Interviewer: The target is an ArsR family transcriptional regulator from Thermodesulfobacteriota, possibly a single domain of it, and the binder is a 94-residue minibinder.

Target sequence: MRAFIRVMKALSDPGRVKILKMLEHKSMCVCEIQSALKLAQPTVSKHLKTLEDAGLVTCRKQGLWVNYHLNETRENPYAAALLENLGDWLGDDPEVRGLLERLPHIRREDICRKS

Starting design: SEEDKKEIDSIMKFWMKPIKSMEGKGGFSAKELAREAIQALGAALIKAKKQGQSFKEYWEADDEDFDLDEDDFSDEDLAELRKFMEEFEKKYLQ

Predicted starting complex, target first:
């Protein structure tokens, strides 16, 4: 019960859904997500924590970077089922399409180098 | 309250699309998931009232004590939950 509701609450924000759609295509660090969504770092970090607590995303430290990606474990079956359907969601949404077209042009080397 | 039910109805309308998309995948039933969602929202409404909060204040707090446990529910609370379930199941569980 809690696992399902946690997932559904996590999906109740358009920004968090956009994060999920982007991560479907590549792993991203916080500053890349900030650049793509034009959101402040605290906002993105909170979104990522909410998504992580719901079992939808996870992260891995690779060098100096914390990279987020979709959670590939099936520990939360509700999250796993929703992630399997993610490709069908919002595929025709122009905002999502615009984000996905920009995604290959967002490079951490160009944006995040000042750490 | 009627304002709280409008907020809950808005949440259910938003949730029904992803719930329906789960039908048949991983063994899930959209009807069963919708019922679980309605029960959770009804329990949260009752807990918010017991704490003197609007549903929105309670739901958006994202509290560690967010708990759907009915152990604290009086017989009156359970009857209220049952009535809520009947009302919202008719709307969403054809």

How does this design sit?

Designer: Every structure and binding outcome here comes from a model, and none is measured. The binder's first helix lays Phe14, Trp15, Pro18 and Ile19 across a surface formed by target Phe4, Met8, Lys9, Leu11, Ser12 and Trp89. Binder Ser21, Met22, Lys25 and Phe28 meet the target helix running through Tyr78 and Asn85. From the second helix, Leu33 and Glu36 touch target Phe4. Further along, Trp59 rests on target Lys9, and Asp67 forms a salt bridge with target Arg2.

Interviewer: Take a candidate with F14E, W15Y and A37H. Does it improve predicted binding?

Designer: No, it makes it far worse, and the model finds no convincing placement. Originally, Phe14 covers target Leu11 and Ser12, Trp15 lies on target Met8 and Lys9 and hydrogen-bonds to Ser12, and Ala37 grazes target Phe4 and Ile5. Added polarity may suit this largely greasy surface poorly, but no single change can be blamed. The starting sequence remains the working design.

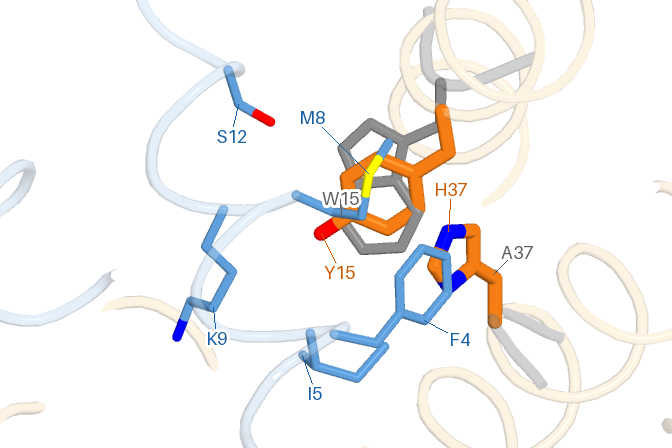
W15Y and A37H are overlaid on the earlier pose near target Phe4, Met8 and Ser12, with old side chains gray, new ones orange and target residues blue. Here and below, any dashes link polar atoms that lie close in one sampled model; the text goes by what most predictions agree on, which may be fewer bonds.

Interviewer: In the model, do E2A, F14Q and S21A together tighten or loosen the complex?

Designer: They tighten it, giving a new working design. Binder position 2 has no lasting contact either way. Gln14 only brushes target Ser12, giving up the phenylalanine's packing. Ala21 keeps the backbone hydrogen bond to target Asn85, while its packing moves to target Trp89. Alanine favors helices, which may help, but the credit belongs to the set.

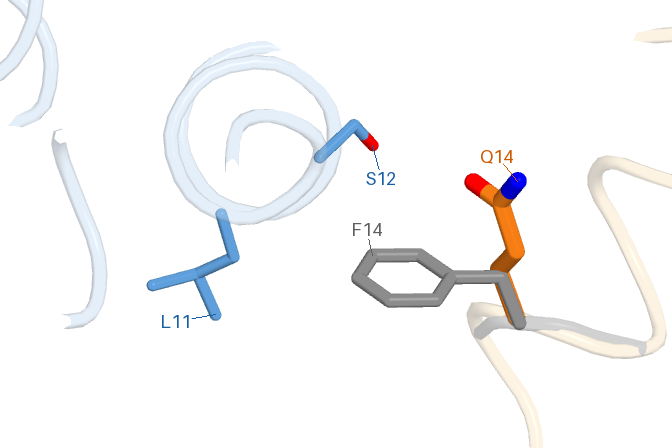
F14Q is shown beside target Leu11 and Ser12.

Interviewer: Tell me whether W15M tends to improve or spoil predicted binding.

Designer: It tends to spoil it, so Trp15 stays. The tryptophan packs against target Ile5, Met8 and Lys9, and hydrogen-bonds to Ser12 and the Met8 backbone. Methionine loses those bonds and settles against target Phe4, Met8 and Leu11 as the binder shifts. This arrangement seems to depend on what the ring supplies.

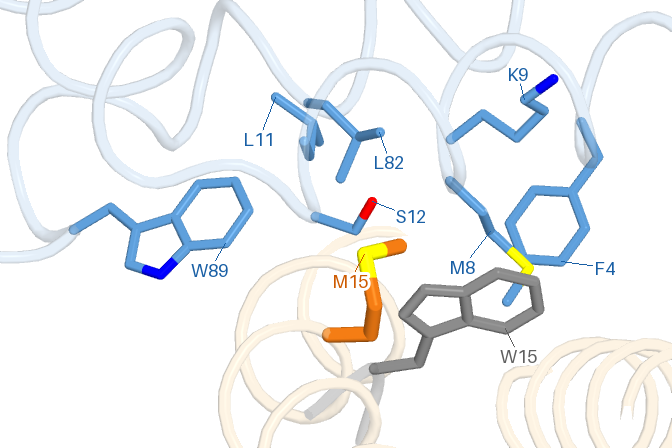
W15M is shown among target Phe4, Met8, Lys9, Leu11 and Ser12.

Interviewer: Is K17F predicted to compromise recognition of the target?

Designer: Yes, recognition suffers, and the change is dropped. Lys17 rests on target Trp89, and phenylalanine touches both that ring and target Asp88. Meanwhile, binder Ala21 leaves Trp89 for Asn85. The extra aromatic contact looks reasonable, so the contacts don't clearly explain the loss.

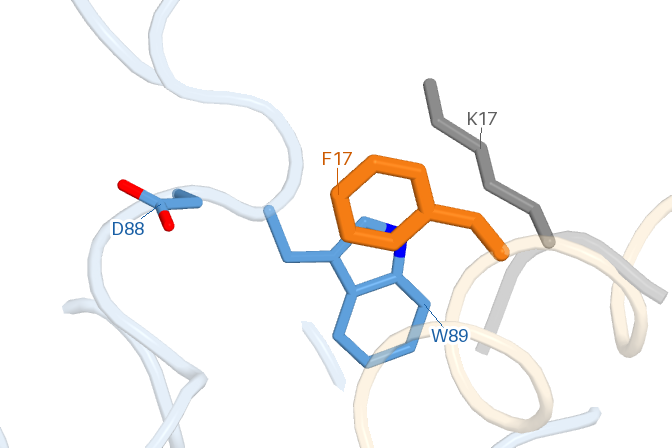
K17F is shown next to target Asp88 and Trp89.

Interviewer: Does L33Y improve binding in the model?

Designer: No, it makes it worse, and Leu33 stays. Tyrosine keeps the leucine's contacts with target Phe4 and Tyr78 and adds Met1. But the binder moves: Trp15 loses its hydrogen bond to target Ser12, and Ile19 comes off target Phe4. The larger ring probably costs more elsewhere than it gains locally.

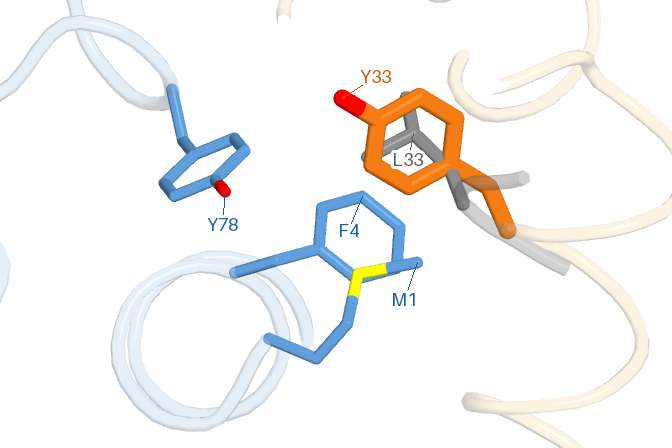
L33Y is shown with target Met1, Phe4 and Tyr78.

Interviewer: Does A21R tighten or loosen the modelled complex?

Designer: It loosens it greatly, leaving no dependable pose, so we keep Ala21. The alanine sits against target Trp89 with its backbone bonded to target Asn85. Such a close approach may leave no room for a long, charged side chain.

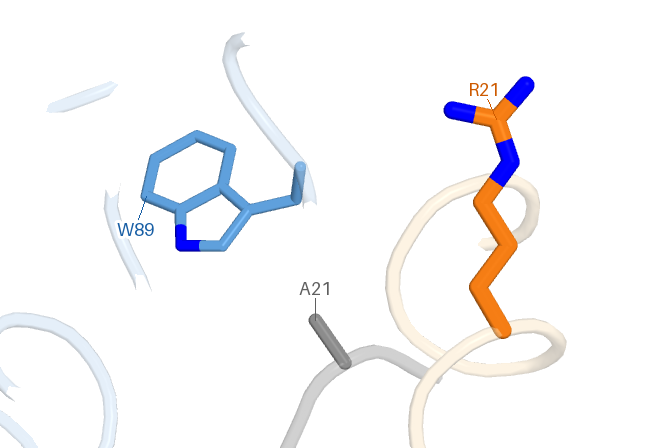
A21R is overlaid on the earlier pose beside target Trp89.

Interviewer: Do Q14M, P18G and L33V together tend to improve or spoil predicted binding?

Designer: They spoil it badly, and none is kept. Met14 makes fuller contact with target Ser12 than glutamine does, and gains a backbone hydrogen bond to target Trp89. However, Gly18 hardly reaches Trp89, where proline packs on both it and target Met8. Val33 keeps target Phe4 but loses Tyr78, and the binder shifts. Lost hydrophobic packing is a plausible cause, though the changes aren't separated.

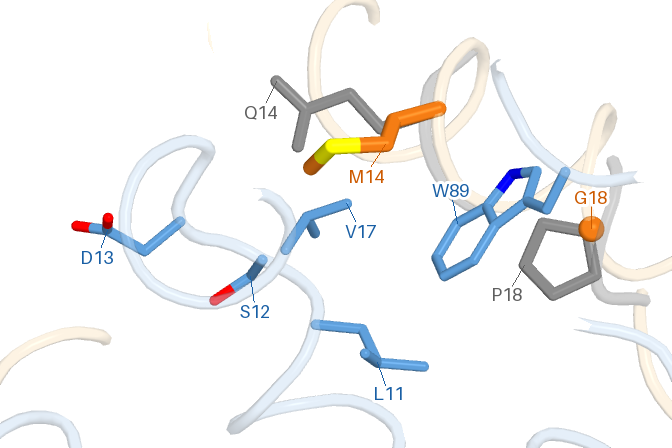
Q14M and P18G are shown near target Leu11, Ser12 and Trp89, with the old binder laid onto the new pose.

Interviewer: Does E36K compromise recognition in the model?

Designer: No, recognition is about the same, and Glu36 stays. Both side chains lie against target Phe4, and lysine also reaches target Met1. Since reversing the charge matters so little, the contact probably relies on the carbon stem they share.

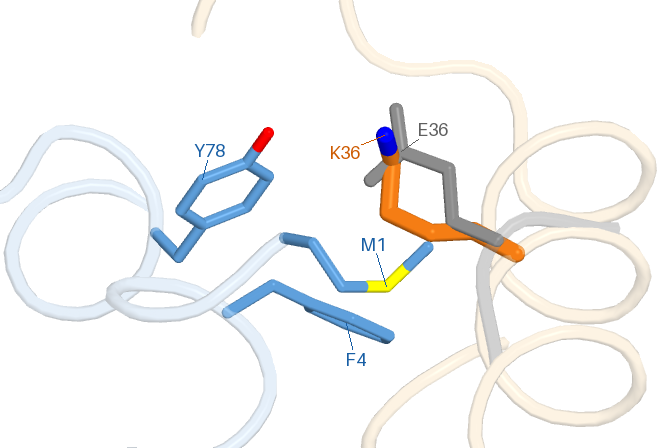
E36K is shown near target Met1, Phe4 and Tyr78.

Interviewer: Do W15N, F66E and L68R improve predicted binding?

Designer: No, they make it far worse, with no reliable placement, so all are discarded. Asparagine replaces the big ring over target Met8, while charges replace Phe66, which skims target Ile5 and Lys9, and Leu68, which packs on Ile5. Removing so much hydrophobic surface could harm the interface, the binder's fold, or both.

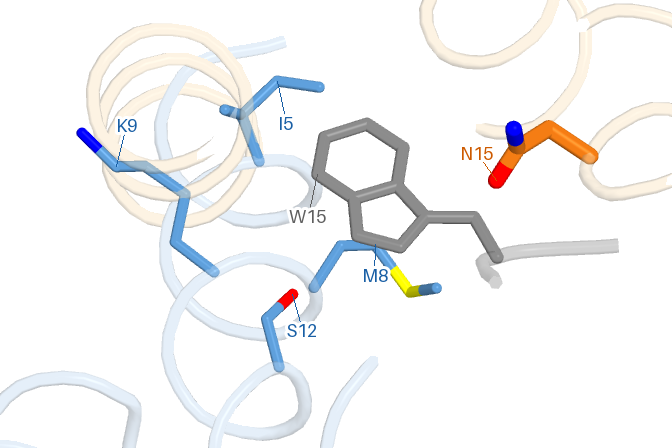
W15N is overlaid on the earlier pose near target Ile5, Met8, Lys9 and Ser12.

Interviewer: In the model, does K25V tighten or loosen the complex?

Designer: It tightens it, and Val25 joins the working design. Lysine lies along target Ala81 and Asn85, whereas valine sits on target Pro77 and Tyr78, rings that should suit a compact hydrophobic group. The whole binder resettles. Gln14 gains a hydrogen bond to the target's Leu11 backbone, and Ile11 meets target Ser12. Trp15 loses its packing on target Lys9 and its hydrogen bond to Ser12.

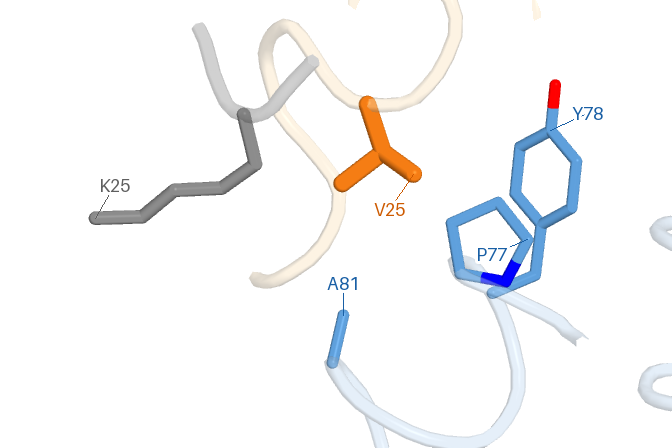
K25V is shown with target Pro77, Tyr78 and Ala81, with the old binder laid onto the new pose.

Interviewer: Does F28I tend to improve or spoil predicted binding?

Designer: It seems to do neither, so Phe28 stays. In this pose the phenylalanine packs only on target Met1, and isoleucine just grazes Met1 and Tyr78. That contact apparently contributes little.

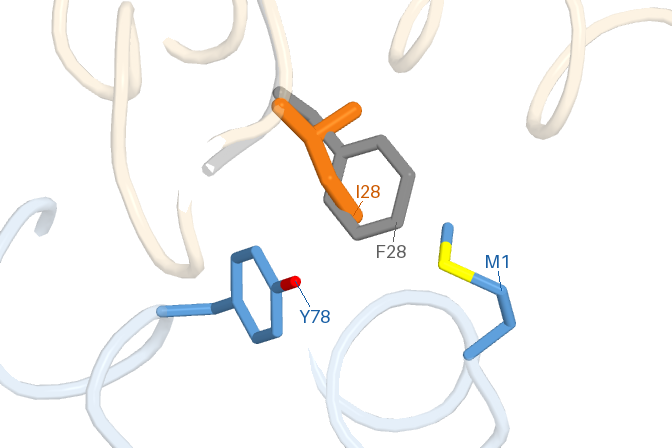
F28I is shown beside target Met1 and Tyr78.

Interviewer: Is W15E expected to compromise recognition?

Designer: Yes, severely, and it isn't kept. Like tryptophan, glutamate touches target Met8 and Leu11, and it finds a hydrogen bond to the target's Ser12 backbone. But it puts a charge on a hydrophobic patch, which is probably costly. Binder Ile19 also loses target Met8, and Met22 loses target Phe4.

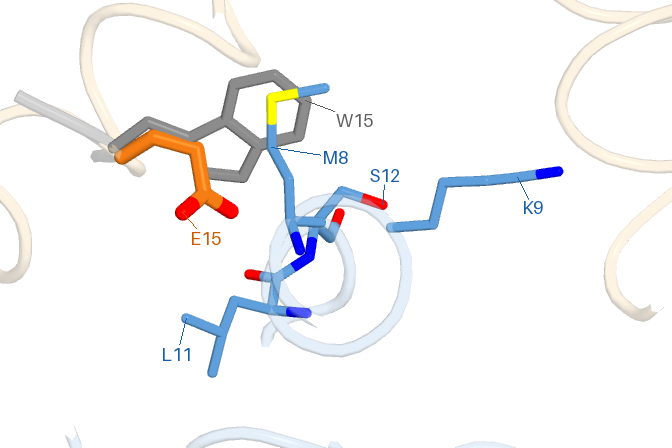
W15E is shown among target Met8, Lys9, Leu11 and Ser12.

Interviewer: Does A37F improve binding in the model?

Designer: No, it makes it worse, so Ala37 remains. Alanine touches target Phe4, and phenylalanine extends that to Ile5 and Met8. Yet binder Gln14 and Trp15 lose their hydrogen bonds to the target backbone, and Ile11 leaves target Ser12. The bulk seems to disturb the seating of the first helix.

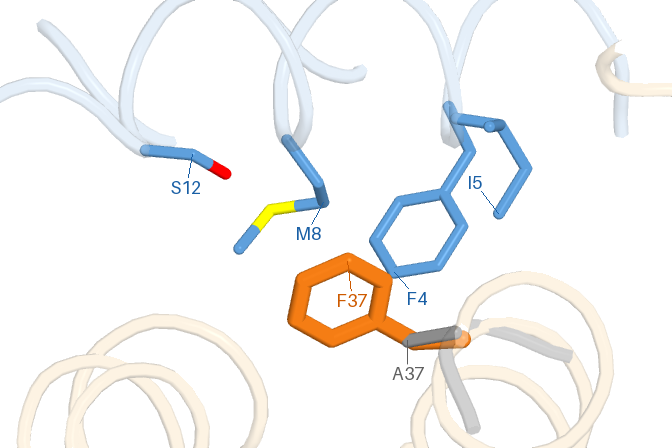
A37F is shown with target Phe4, Ile5, Met8 and Ser12.

Interviewer: With Val25 in place, does W15M tighten or loosen the modelled complex?

Designer: It tightens it, and Met15 is carried forward. Methionine keeps the packing on target Met8 and Leu11, though not the hydrogen bond to the Met8 backbone. Binder Ala37, Leu41 and Trp59 now close around Met8, replacing Ile19 and Met22. This same change lowers predicted binding before K25V. With the tryptophan's bond to target Ser12 already gone, a slimmer, flexible side chain may be the better fit.

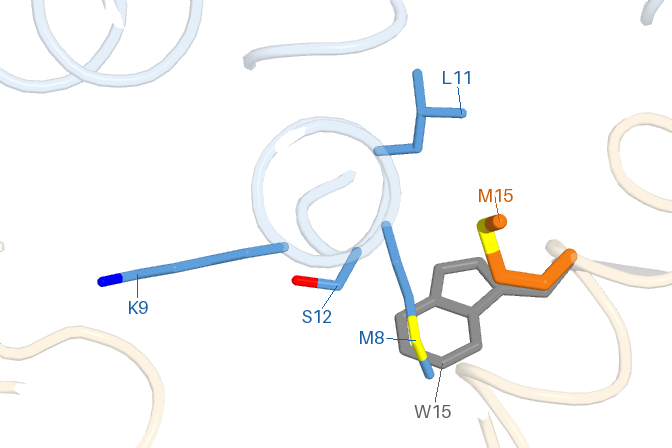
W15M is shown with target Met8, Lys9, Leu11 and Ser12.

Interviewer: Tell me whether S54T tends to improve or spoil predicted binding.

Designer: It spoils it badly, so Ser54 stays. Neither residue makes lasting contact with the target, so the contacts offer no explanation. The branched threonine might disturb the loop leading into the binder's third helix, but that is a guess.

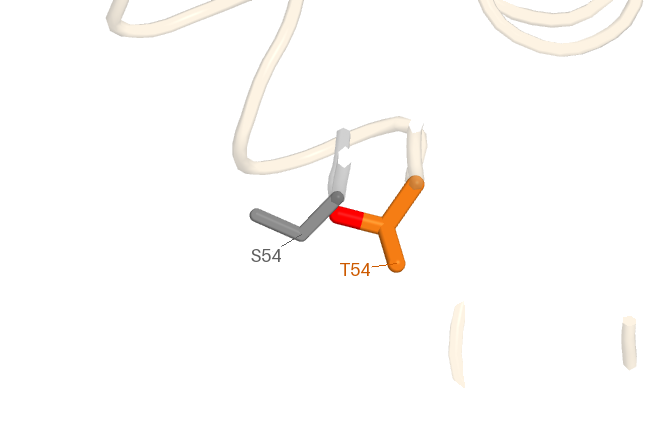
S54T is shown with no target residue close enough to draw.

Interviewer: On the current working design, does K17F compromise predicted recognition?

Designer: No, recognition improves, and Phe17 is adopted. Lysine touches only target Trp89, while the ring spreads over Asn85, Asp88 and Trp89. Binder Met22 gains target Val7, although Leu33 loses target Tyr78. Without Val25 and Met15, this change is unfavorable and doesn't reach Asn85, so its value probably depends on how the helix sits.

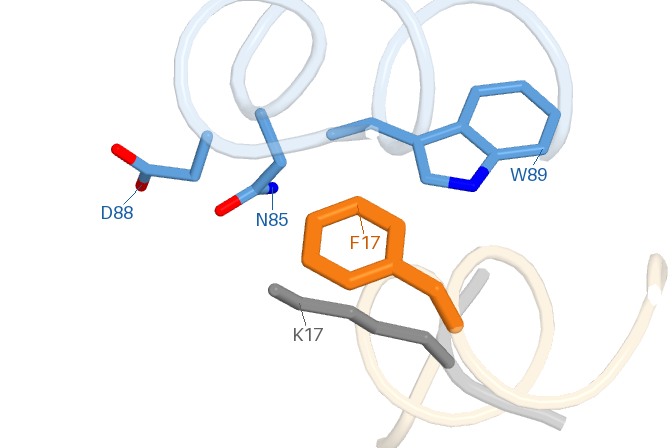
K17F is shown against target Asn85, Asp88 and Trp89.

Interviewer: Does F28K improve predicted binding?

Designer: Yes, and Lys28 enters the working design. The contacts don't explain why. It gives up the packing on target Met1 and brings a positive charge near target Arg2, which should be unfavorable. Binder Phe66 picks up Met1 as Glu36 leaves it. Perhaps this loop position simply suits a water-friendly residue.

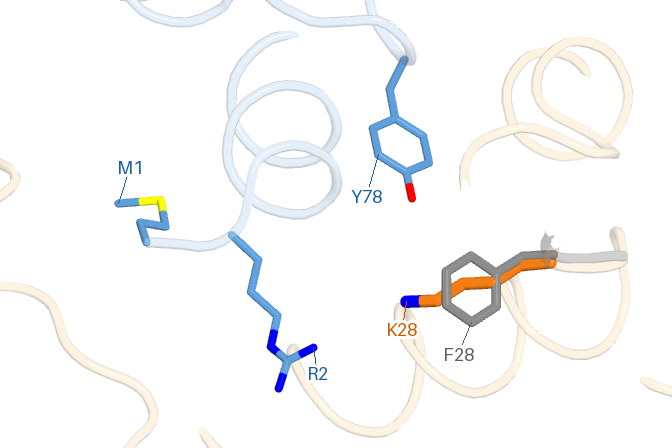
F28K is shown near target Met1, Arg2 and Tyr78.

Interviewer: In the model, does D67N tighten or loosen the complex?

Designer: Neither; the result is essentially unchanged, and Asp67 stays. Its salt bridge to target Arg2 in the starting design is already absent, and asparagine finds no steady partner either. Removing the charge probably costs little for that reason.

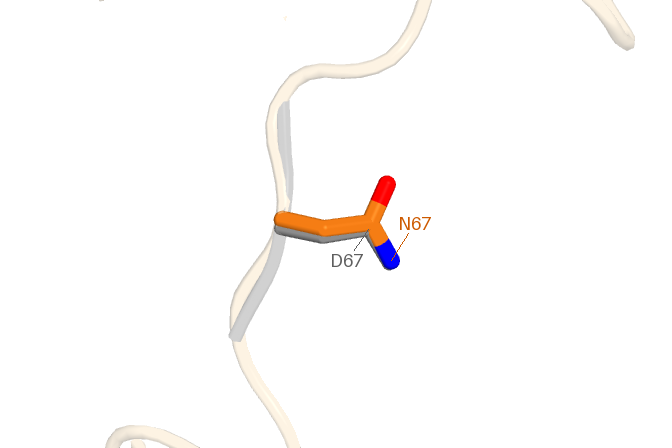
D67N is shown with no target residue within drawing range.

Interviewer: Does A21G tend to improve or spoil predicted binding?

Designer: It spoils it heavily, and the model can't place the binder with confidence, so Ala21 stays. Glycine removes the methyl group resting on target Asn85 and tends to destabilize helices. Together with A21R, this suggests the position needs a side chain, but a small one.

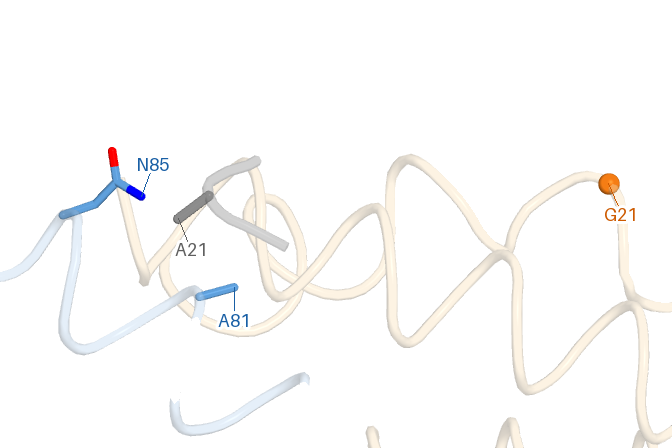
A21G is overlaid on the earlier pose beside target Ala81 and Asn85.

Interviewer: Which design comes out best overall?

Designer: The one carrying E2A, F14Q, W15M, K17F, S21A, K25V and F28K. It is predicted to bind far better than the start, with a confidently modelled interface.

Final design: SAEDKKEIDSIMKQMMFPIKAMEGVGGKSAKELAREAIQALGAALIKAKKQGQSFKEYWEADDEDFDLDEDDFSDEDLAELRKFMEEFEKKYLQ

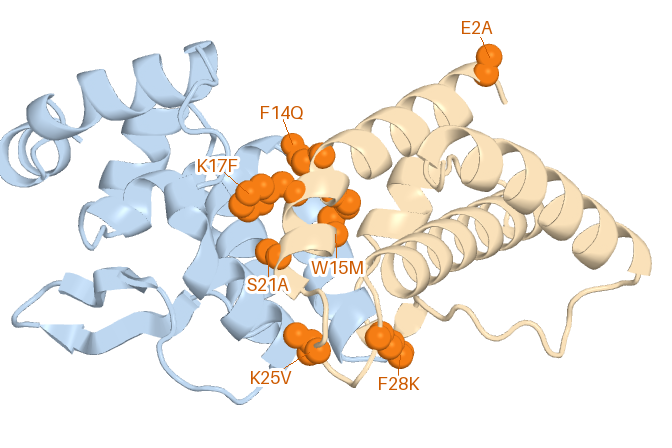
The whole final complex is shown with the target pale blue, the binder pale orange and the side chains that differ from the start as orange spheres.

Interviewer: What does this target want from a binder?

Designer: The predictions favor well-fitted hydrophobic cover for target Phe4, Met8 and Leu11. Binder Met15, Pro18, Ile19 and Met22 supply it from the first helix, backed by Leu33, Ala37 and Leu41 from the second. Valine at binder position 25 suits target Pro77 and Tyr78, and alanine at 21 fits against target Asn85. Once Val25 is present, methionine is preferred at 15, and with both in place, phenylalanine at 17 is favored against target Trp89.

Polar contacts border that core in the model. Gln14 bonds to the target backbone at Leu11 and Ser12, Trp59 bonds to target Lys9 and Ser12, and Glu60 and Asp63 pair with target Arg16 and Arg6, though none is tested alone. Binder positions 28, 36 and 67 tolerate changes in charge.

The predictions argue against a negative charge at binder position 15, arginine or glycine at 21, aromatic bulk at 33 or 37, and threonine at 54. They favor side chains that fit the binder's current pose over those that merely touch more of the target.